Student: The target is a DUF1934 domain-containing protein from Bacillaceae: MRKHVEGEKIPINISFRSEIHHEGEKEVISFQTEGHYYIKGNQMFIVFTEEQPSVGTVNVIYKLSDQEAWVSRAGAIKMRQTYRLGEQTAGIYENELGTFQLTIETNKMTLMKDDINKRGSFQMEYELTVHGQSAGTYFITLHYEEVSSI

The starting minibinder is: SEEITLDEFINYLDILDSDEEDVRELYKFLVDTAGASGEQILNLLKAIVDNDPKKIVELIDSFGLSDEDKEKLKEILRNVEIGKQLRRSIF

The two are predicted to dock like this:
């Protein structure tokens, strides 16, 4: 992993897409937002906010390293989940109704950084189980592009 | 007084793509245990469809249930909430 400037916050535009397959149905969630990333050691941090209908503002952190991602969502909901390629991991999702136990099996994970063109992407595919019930297969894509001005 | 039938209740929650058994359990609890009026049920249905957990809890608190029954209702609701809208929130 190539290190540029330690800890420098770089503004980015983010295009996020999640494709969810459950019981023969497909659903897509997508949005565009602004945020920043920084590099610390061998980890890349991508930080942004999202607005969820009826739920409100959620602060999101992706911490990415080789074959592992840690995702934190905080605000109107709380979620902390580790994704490890080829492994089953456990996590927590919490809202006002209580805590939901998550189990994730991550089948694909790819981080592509293009420092020359000042953009990149993070992709993963995982199976989600909530309280022991399958919630489907998730195909996550996060594209980012550095903001050149404004 | 206005009542909500089981069929109407199921149709209202069809958008959630929840397990029908969980939806039926919720209805039975609201009618048999909580003694909820049709208006209380409609308000709760709207909050569930809107994916508004804060409003759902506020409505539950208004039913006059024991602490034990409140926690049971929350458990039943979490099972119903595992449907489409929760899947959309976890991404």
């Amino acid at each position: 992993m190539r290190k540029h400037v330690e800890g420098e916050k770089i503004p980015i535009n983010i295009s996020f897409r999640s494709e969810i397959h459950h019981e023969g149905e497909k659903e897509v969630i997508s949005f565009q937002t602004e945020g920043h990333y920084y590099i610390k050691g061998n980890q890349m941090f991508i930080v942004f906010t999202e607005e969820q209908p009826s739920v409100g503002t959620v602060n999101v952190i992706y911490k990415l390293s080789d074959q592992e991602a840690w995702v934190s969502r905080a605000g109107a909901i709380k979620m902390r989940q580790t994704y490890r390629l080829g492994e089953q991991t456990a996590g927590i999702y919490e809202n006002e109704l209580g805590t939901f136990q998550l189990t994730i099996e991550t089948n694909k994970m790819t981080l592509m950084k293009d420092d020359i063109n000042k953009r990149g992407s993070f992709q993963m595919e995982y199976e989600l189980t909530v309280h022991g019930q399958s919630a489907g297969t998730y195909f996550i894509t996060l594209h980012y592009e550095e903001v050149s001005s404004i | 007084s206005e009542e909500i039938t089981l069929d109407e209740f199921i149709n209202y929650l069809d958008i959630l793509d929840s397990d029908e058994e969980d939806v039926r359990e919720l209805y039975k609890f609201l009618v048999d245990t909580a003694g909820a009026s049709g208006e209380q049920i409609l308000n709760l249905l709207k909050a569930i469809v809107d994916n508004d957990p804060k409003k759902i809890v506020e409505l539950i608190d208004s039913f006059g249930l024991s602490d034990e029954d409140k926690e049971k209702l929350k458990e039943i609701l979490r099972n119903v909430e595992i449907g489409k809208q929760l899947r959309r929130s976890i991404f």

All structures and binding effects here come from computer prediction, with none measured in a laboratory.

Should the binder swap Arg87→Phe go into affinity maturation?

Tutor: No; it is predicted to undermine binding. Neither version of this sixth-helix position gives a reliable placement on the target, so contacts cannot explain why. The starting design remains our baseline.

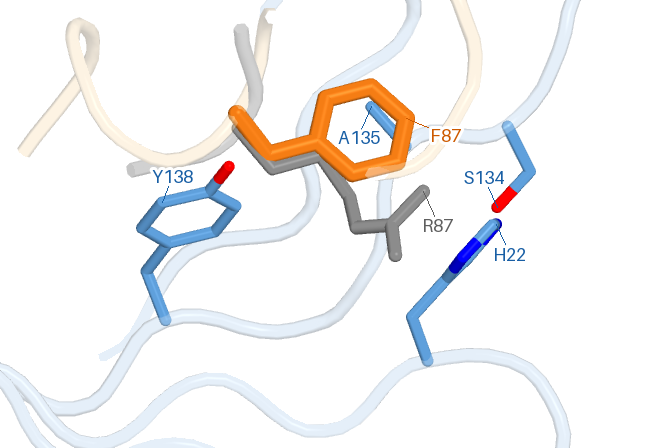
Arg87→Phe near target His22 and Tyr138, with the old side chain gray, the new one orange and target residues blue. The close-ups each come from a single predicted structure, whose polar contacts are dashed; the discussion ignores those that don't recur across predictions.

Student: Is binding diminished with Arg78→Ile + Ser89→Gly?

Tutor: Yes, predicted binding is diminished, so both are dropped. They sit in the fifth and sixth helices, but with the docking still uncertain, neither can be singled out.

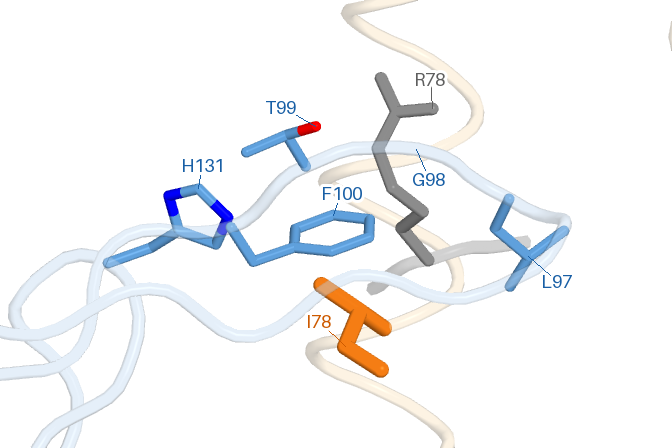
Arg78→Ile with target Leu97, Gly98 and Phe100.

Student: What's the effect of Ile90→Val?

Tutor: Neutral, as modelled. Trimming this tail residue by one carbon leaves the placement unresolved, and the baseline stands.

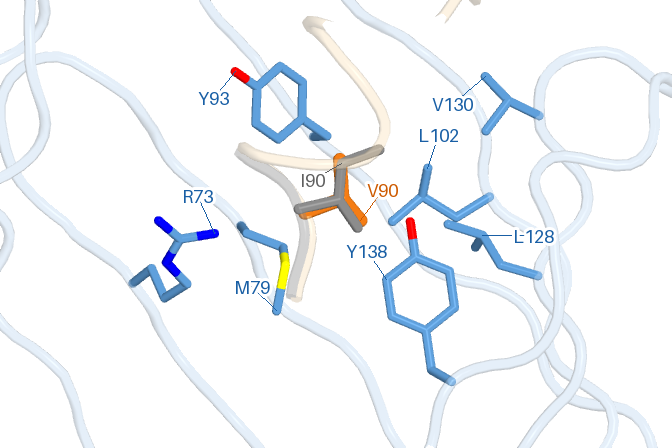
Ile90→Val with target Met79, Tyr93 and Leu128.

Student: Does Asp22→Tyr make it bind better?

Tutor: Yes, predicted binding goes up, giving a new baseline. The binder now takes a definite position, although Tyr22, in its second helix, only grazes target Gln133. So light a contact hardly explains the gain.

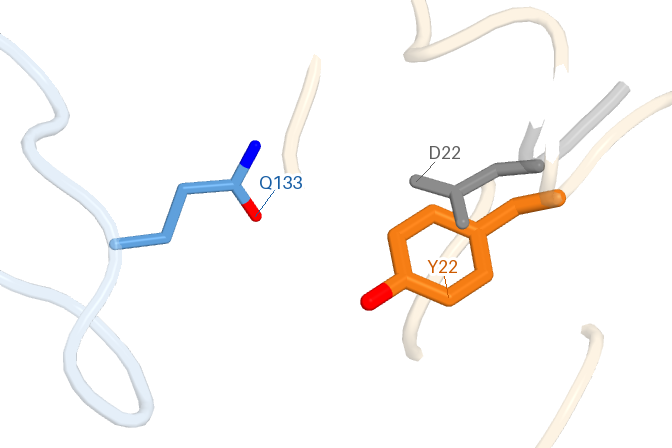
Asp22→Tyr with target Gln133.

Student: Should Arg88→Ser + Phe91→His go forward?

Tutor: Yes; the pair is predicted to boost binding and is kept. Arg88's salt bridge to target Glu27 becomes a hydrogen bond from serine. At the binder's tip, His91 still rests against target Phe16 and adds hydrogen bonds to Glu50 and, through the backbone, Arg73. Binder Ser89 also gains bonds to target Gln52 and Tyr93. A ring with a polar group may suit this mixed site, but either swap could be responsible.

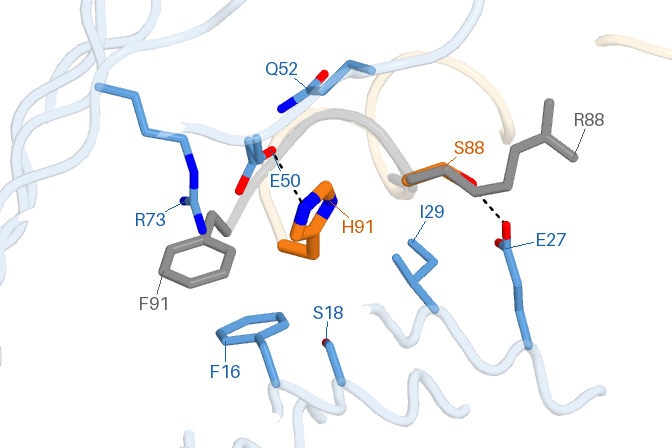
Arg88→Ser + Phe91→His with target Phe16, Glu27 and Glu50.

Student: Does Ser89→Tyr diminish binding?

Tutor: No; modelled binding is enhanced, and Tyr89 stays. It gives up serine's hydrogen bonds to target Gln52 and Tyr93 to lie against Val55 and Ile77, and covering those hydrophobic side chains plausibly outweighs the loss. Elsewhere, binder Glu75 and Asn79 gain hydrogen bonds to target His131 and Gln133.

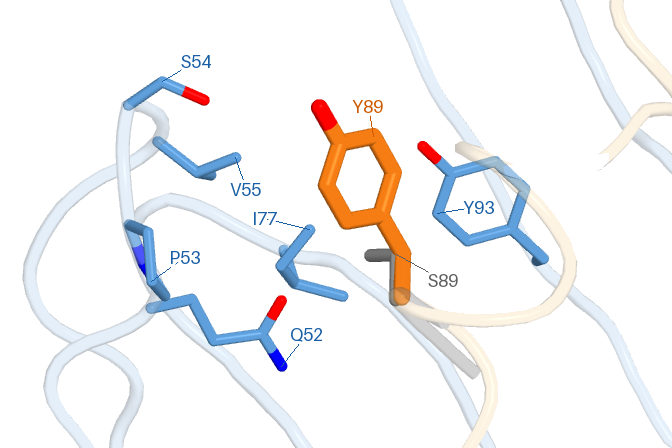
Ser89→Tyr with target Gln52, Val55 and Ile77.

Student: What does Lys54→His + Val57→Ile do?

Tutor: Negative, and strongly so in the prediction. Both original residues, in the fourth helix, lean on target Glu96, and the variant has no dependable placement. Losing a positive charge near that glutamate or adding bulk could be the cause. Neither swap is kept.

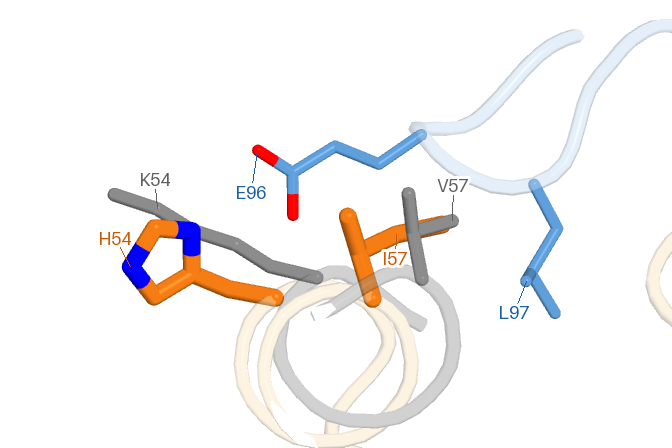
Lys54→His + Val57→Ile with target Glu96 and Leu97.

Student: Does Val57→Pro + Leu77→Ile improve binding?

Tutor: No, it is expected to bind far worse than the baseline. Binder Val57 and Leu77 touch target Glu96 and Leu97 respectively, and after the swaps the docking becomes uncertain. Proline can break a helix and isoleucine branches closer to the backbone than leucine, so either might distort this face.

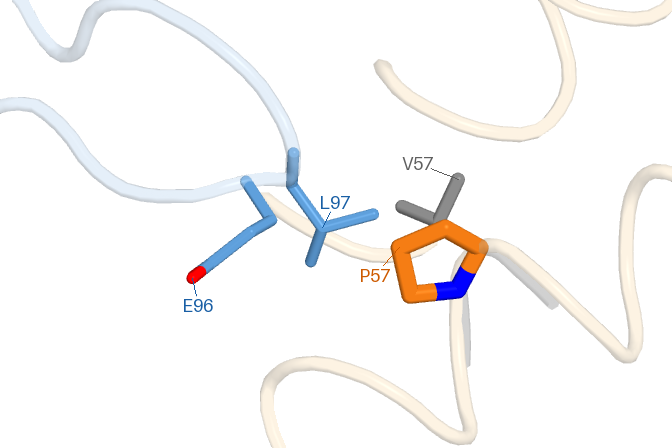
Val57→Pro, overlaid on the earlier design's pose, with target Glu96 and Leu97.

Student: Should Ile90→Asn be carried forward?

Tutor: No; it severely undermines predicted binding. Ile90 nestles among target Met79, Tyr93, Leu102, Leu128 and Val130, whereas asparagine leaves no trustworthy arrangement. A polar amide is probably costly to bury in such a greasy pocket.

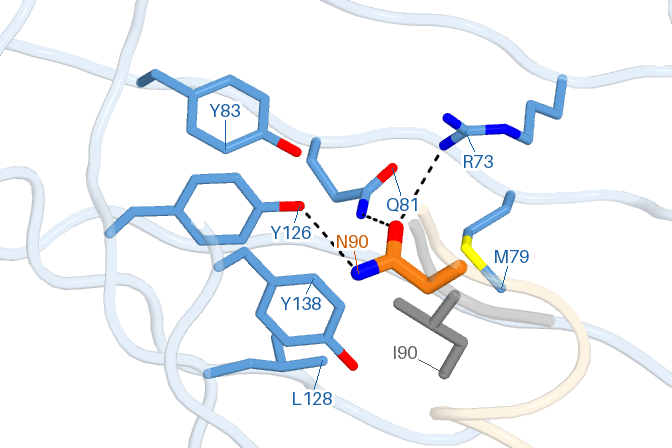
Ile90→Asn with target Met79, Gln81 and Leu128.

Student: Is binding diminished with Asp19→Arg + Leu86→Met?

Tutor: No; computed binding is enhanced, and both join the baseline. In a binder loop, Arg19 settles against target Gln133, which aspartate only brushes. Met86, in the sixth helix, meets target Tyr93 and Phe100 just as leucine does. Arginine's reach or methionine's flexibility may help, but this round cannot separate them.

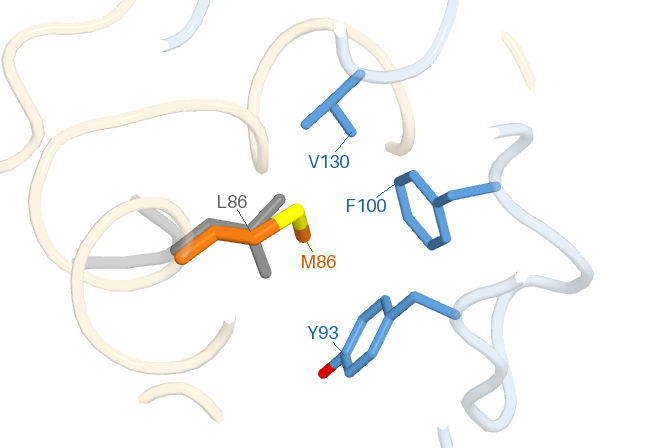
Leu86→Met with target Tyr93, Phe100 and Val130.

Student: What's the effect of Asp17→Ser?

Tutor: Sharply negative, by prediction, so Asp17 stays. This loop position merely goes from skimming target His22 to skimming Gln133, which explains little. Binder Arg19 gains a hydrogen bond, but Tyr22 and Asn79 lose contacts with target Gln133, and binder Pro53 with target Glu96, suggesting a wider shift.

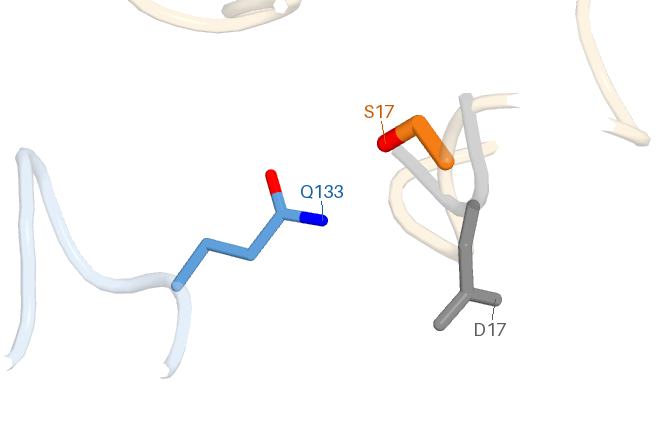
Asp17→Ser with target Gln133, the old binder overlaid on the new pose.

Student: Does Arg87→Phe make the current baseline bind better?

Tutor: No, predicted binding is far worse. Arg87 now lies along target His22 and Ala135, with a backbone hydrogen bond to Tyr138, and phenylalanine leaves the binder without a clear placement. A rigid ring may fit poorly where a flexible, charged chain does well.

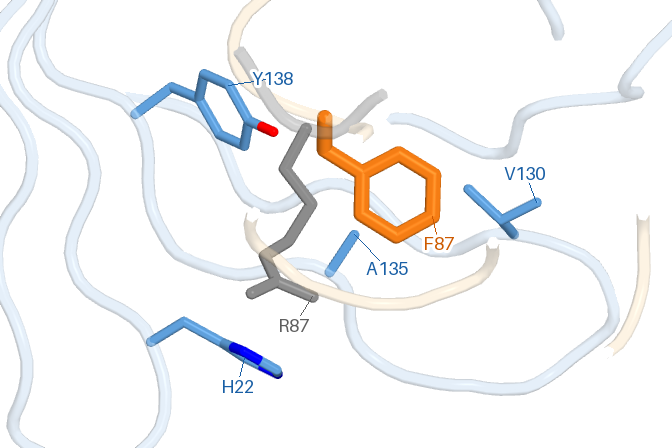
Arg87→Phe with target His22, Ala135 and Tyr138.

Student: Should His91→Tyr go into affinity maturation?

Tutor: Yes; it is expected to boost binding and becomes the baseline. Tyrosine keeps histidine's contacts with target Phe16, Ser18 and Tyr138 and its hydrogen bond to Glu50. It leaves Ile29, but presses against Arg73 and bonds to Gln52, so the longer side chain seems to span this site better. Nearby, binder Tyr89 gains hydrogen bonds to target Arg73 and Tyr93, while binder Ser88 trades its bond to Glu27 for contact with Ile29.

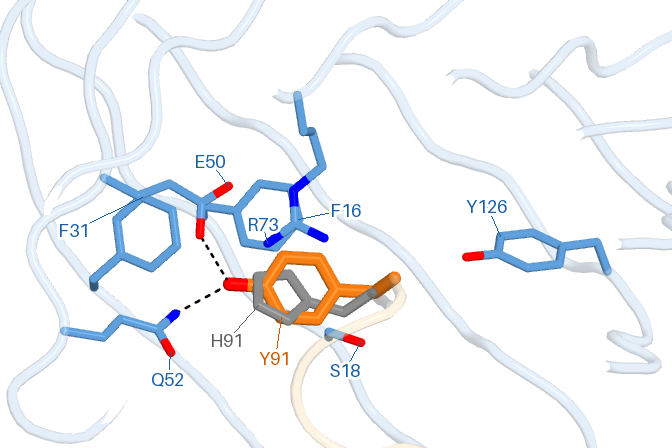
His91→Tyr with target Phe16, Glu50, Gln52 and Arg73.

Student: Is binding diminished with Gly83→Pro + Tyr91→His?

Tutor: Yes, greatly diminished in the prediction, so the baseline holds. Loop position 83 makes no lasting target contact either way. His91 retains the hydrogen bond to target Glu50 but lacks the one to Gln52. This round alone cannot divide the blame.

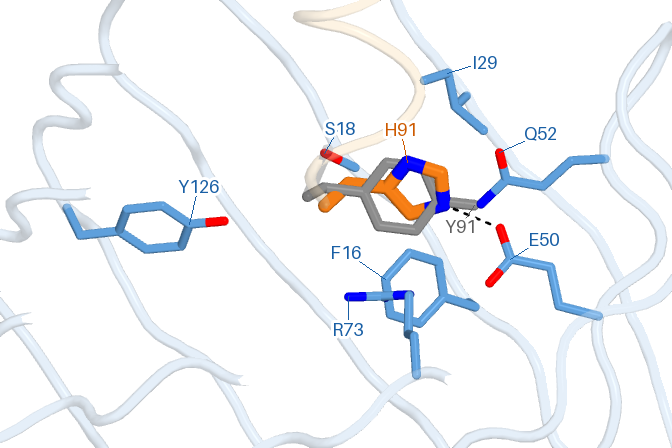
Tyr91→His with target Phe16, Glu50 and Gln52.

Student: And the effect of Gly83→Pro alone?

Tutor: Very negative, as modelled, so proline suffices to do harm and is discarded. It still has no stable target partner. The binder's sixth helix gains contacts, but its Pro53, Ile56 and Val57 all lose target Leu97. Glycine's flexibility may let both parts of the binder engage together.

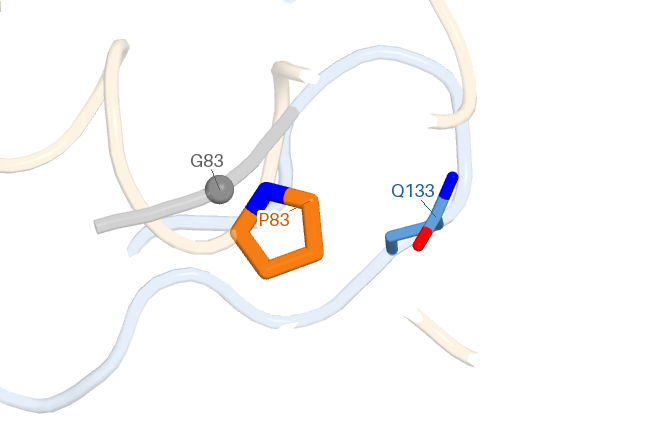
Gly83→Pro with target Gln133.

Student: Does Ile90→Asn + Tyr91→His bind better?

Tutor: No, it is predicted to bind far worse, and is dropped. Asn90 finds hydrogen bonds to target Gln81 and Tyr126 but abandons Met79, Tyr93 and Val130, while His91 again lacks the Gln52 bond. Together with the earlier asparagine result, this suggests polar bonds are a poor substitute for filling that pocket.

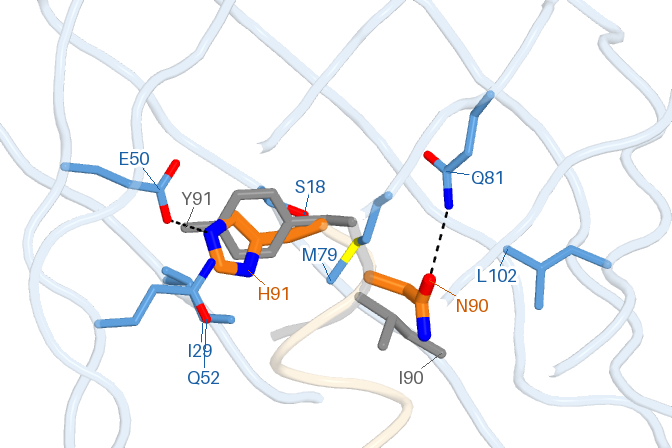
Ile90→Asn + Tyr91→His with target Glu50, Met79 and Gln81.

Student: Should Ile56→Thr go forward?

Tutor: No; it undermines computed binding. Isoleucine, in the fourth helix, sits against target Leu97, which the smaller, more polar threonine scarcely reaches. That probably weakens a hydrophobic patch. Binder Asn79 also loses a hydrogen bond to target Gln133.

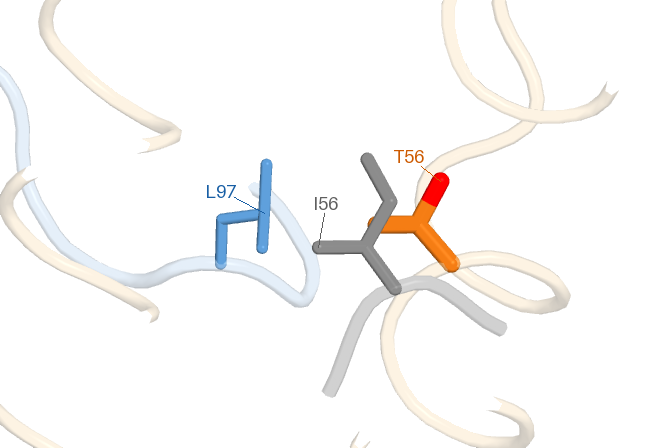
Ile56→Thr with target Leu97.

Student: Is binding diminished with Asn79→Asp + Tyr91→His?

Tutor: Yes, heavily, according to the prediction. Asn79, in the fifth helix, hydrogen-bonds to target Gln133, while aspartate only brushes it and His131. His91 lacks tyrosine's bond to target Gln52, and binder Glu75 loses its bond to His131. Histidine undoes an earlier gain, and replacing asparagine's hydrogen-donating amide with a charge may add to the cost.

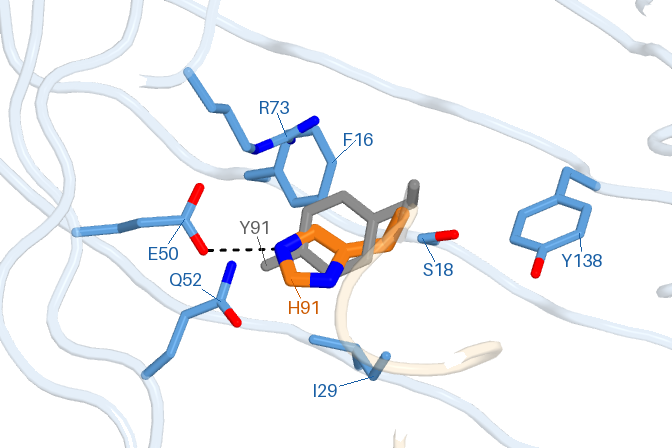
Tyr91→His with target Ile29, Glu50 and Gln52.

Student: Which design comes out best overall?

Tutor: The one carrying Asp19→Arg + Asp22→Tyr + Leu86→Met + Arg88→Ser + Ser89→Tyr + Phe91→Tyr. It is predicted to bind far better than the start, with a confidently modelled interface.

Its sequence is: SEEITLDEFINYLDILDSREEYVRELYKFLVDTAGASGEQILNLLKAIVDNDPKKIVELIDSFGLSDEDKEKLKEILRNVEIGKQMRSYIY

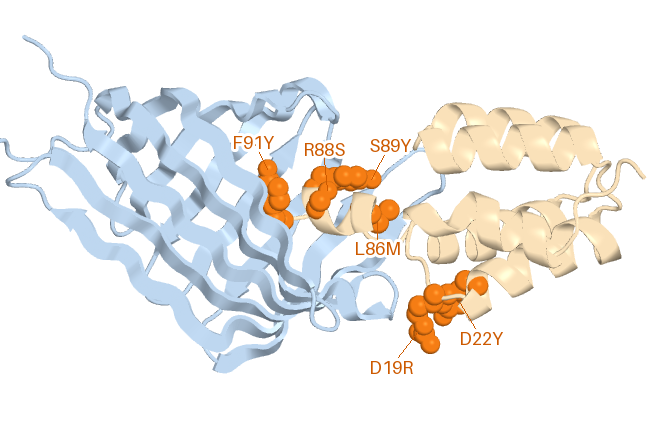
The final complex, with the target pale blue, the binder pale orange and side chains changed from the start as orange spheres.

Student: What does this target want from a binder?

Tutor: The predictions favor a binder whose C-terminal end lies across the target's strands. That means hydrophobic Ile90 among target Met79, Tyr93, Leu128 and Val130, an aromatic Tyr89 over target Val55 and Ile77, and Tyr91 pairing ring packing with hydrogen bonds to target Glu50 and Gln52. Arg87 is favored over phenylalanine, while Met86, Ser88 and Arg19 are supported only as members of paired swaps.

They also favor hydrophobic cover for target Leu97 from binder Ile56, Val57 and Leu77, hydrogen bonds from binder Glu75 and Asn79 to target His131 and Gln133, and binder Tyr22 beside that glutamine. They argue against polar replacements at binder positions 56 and 90, proline at 83 and, for less clear reasons, serine at 17.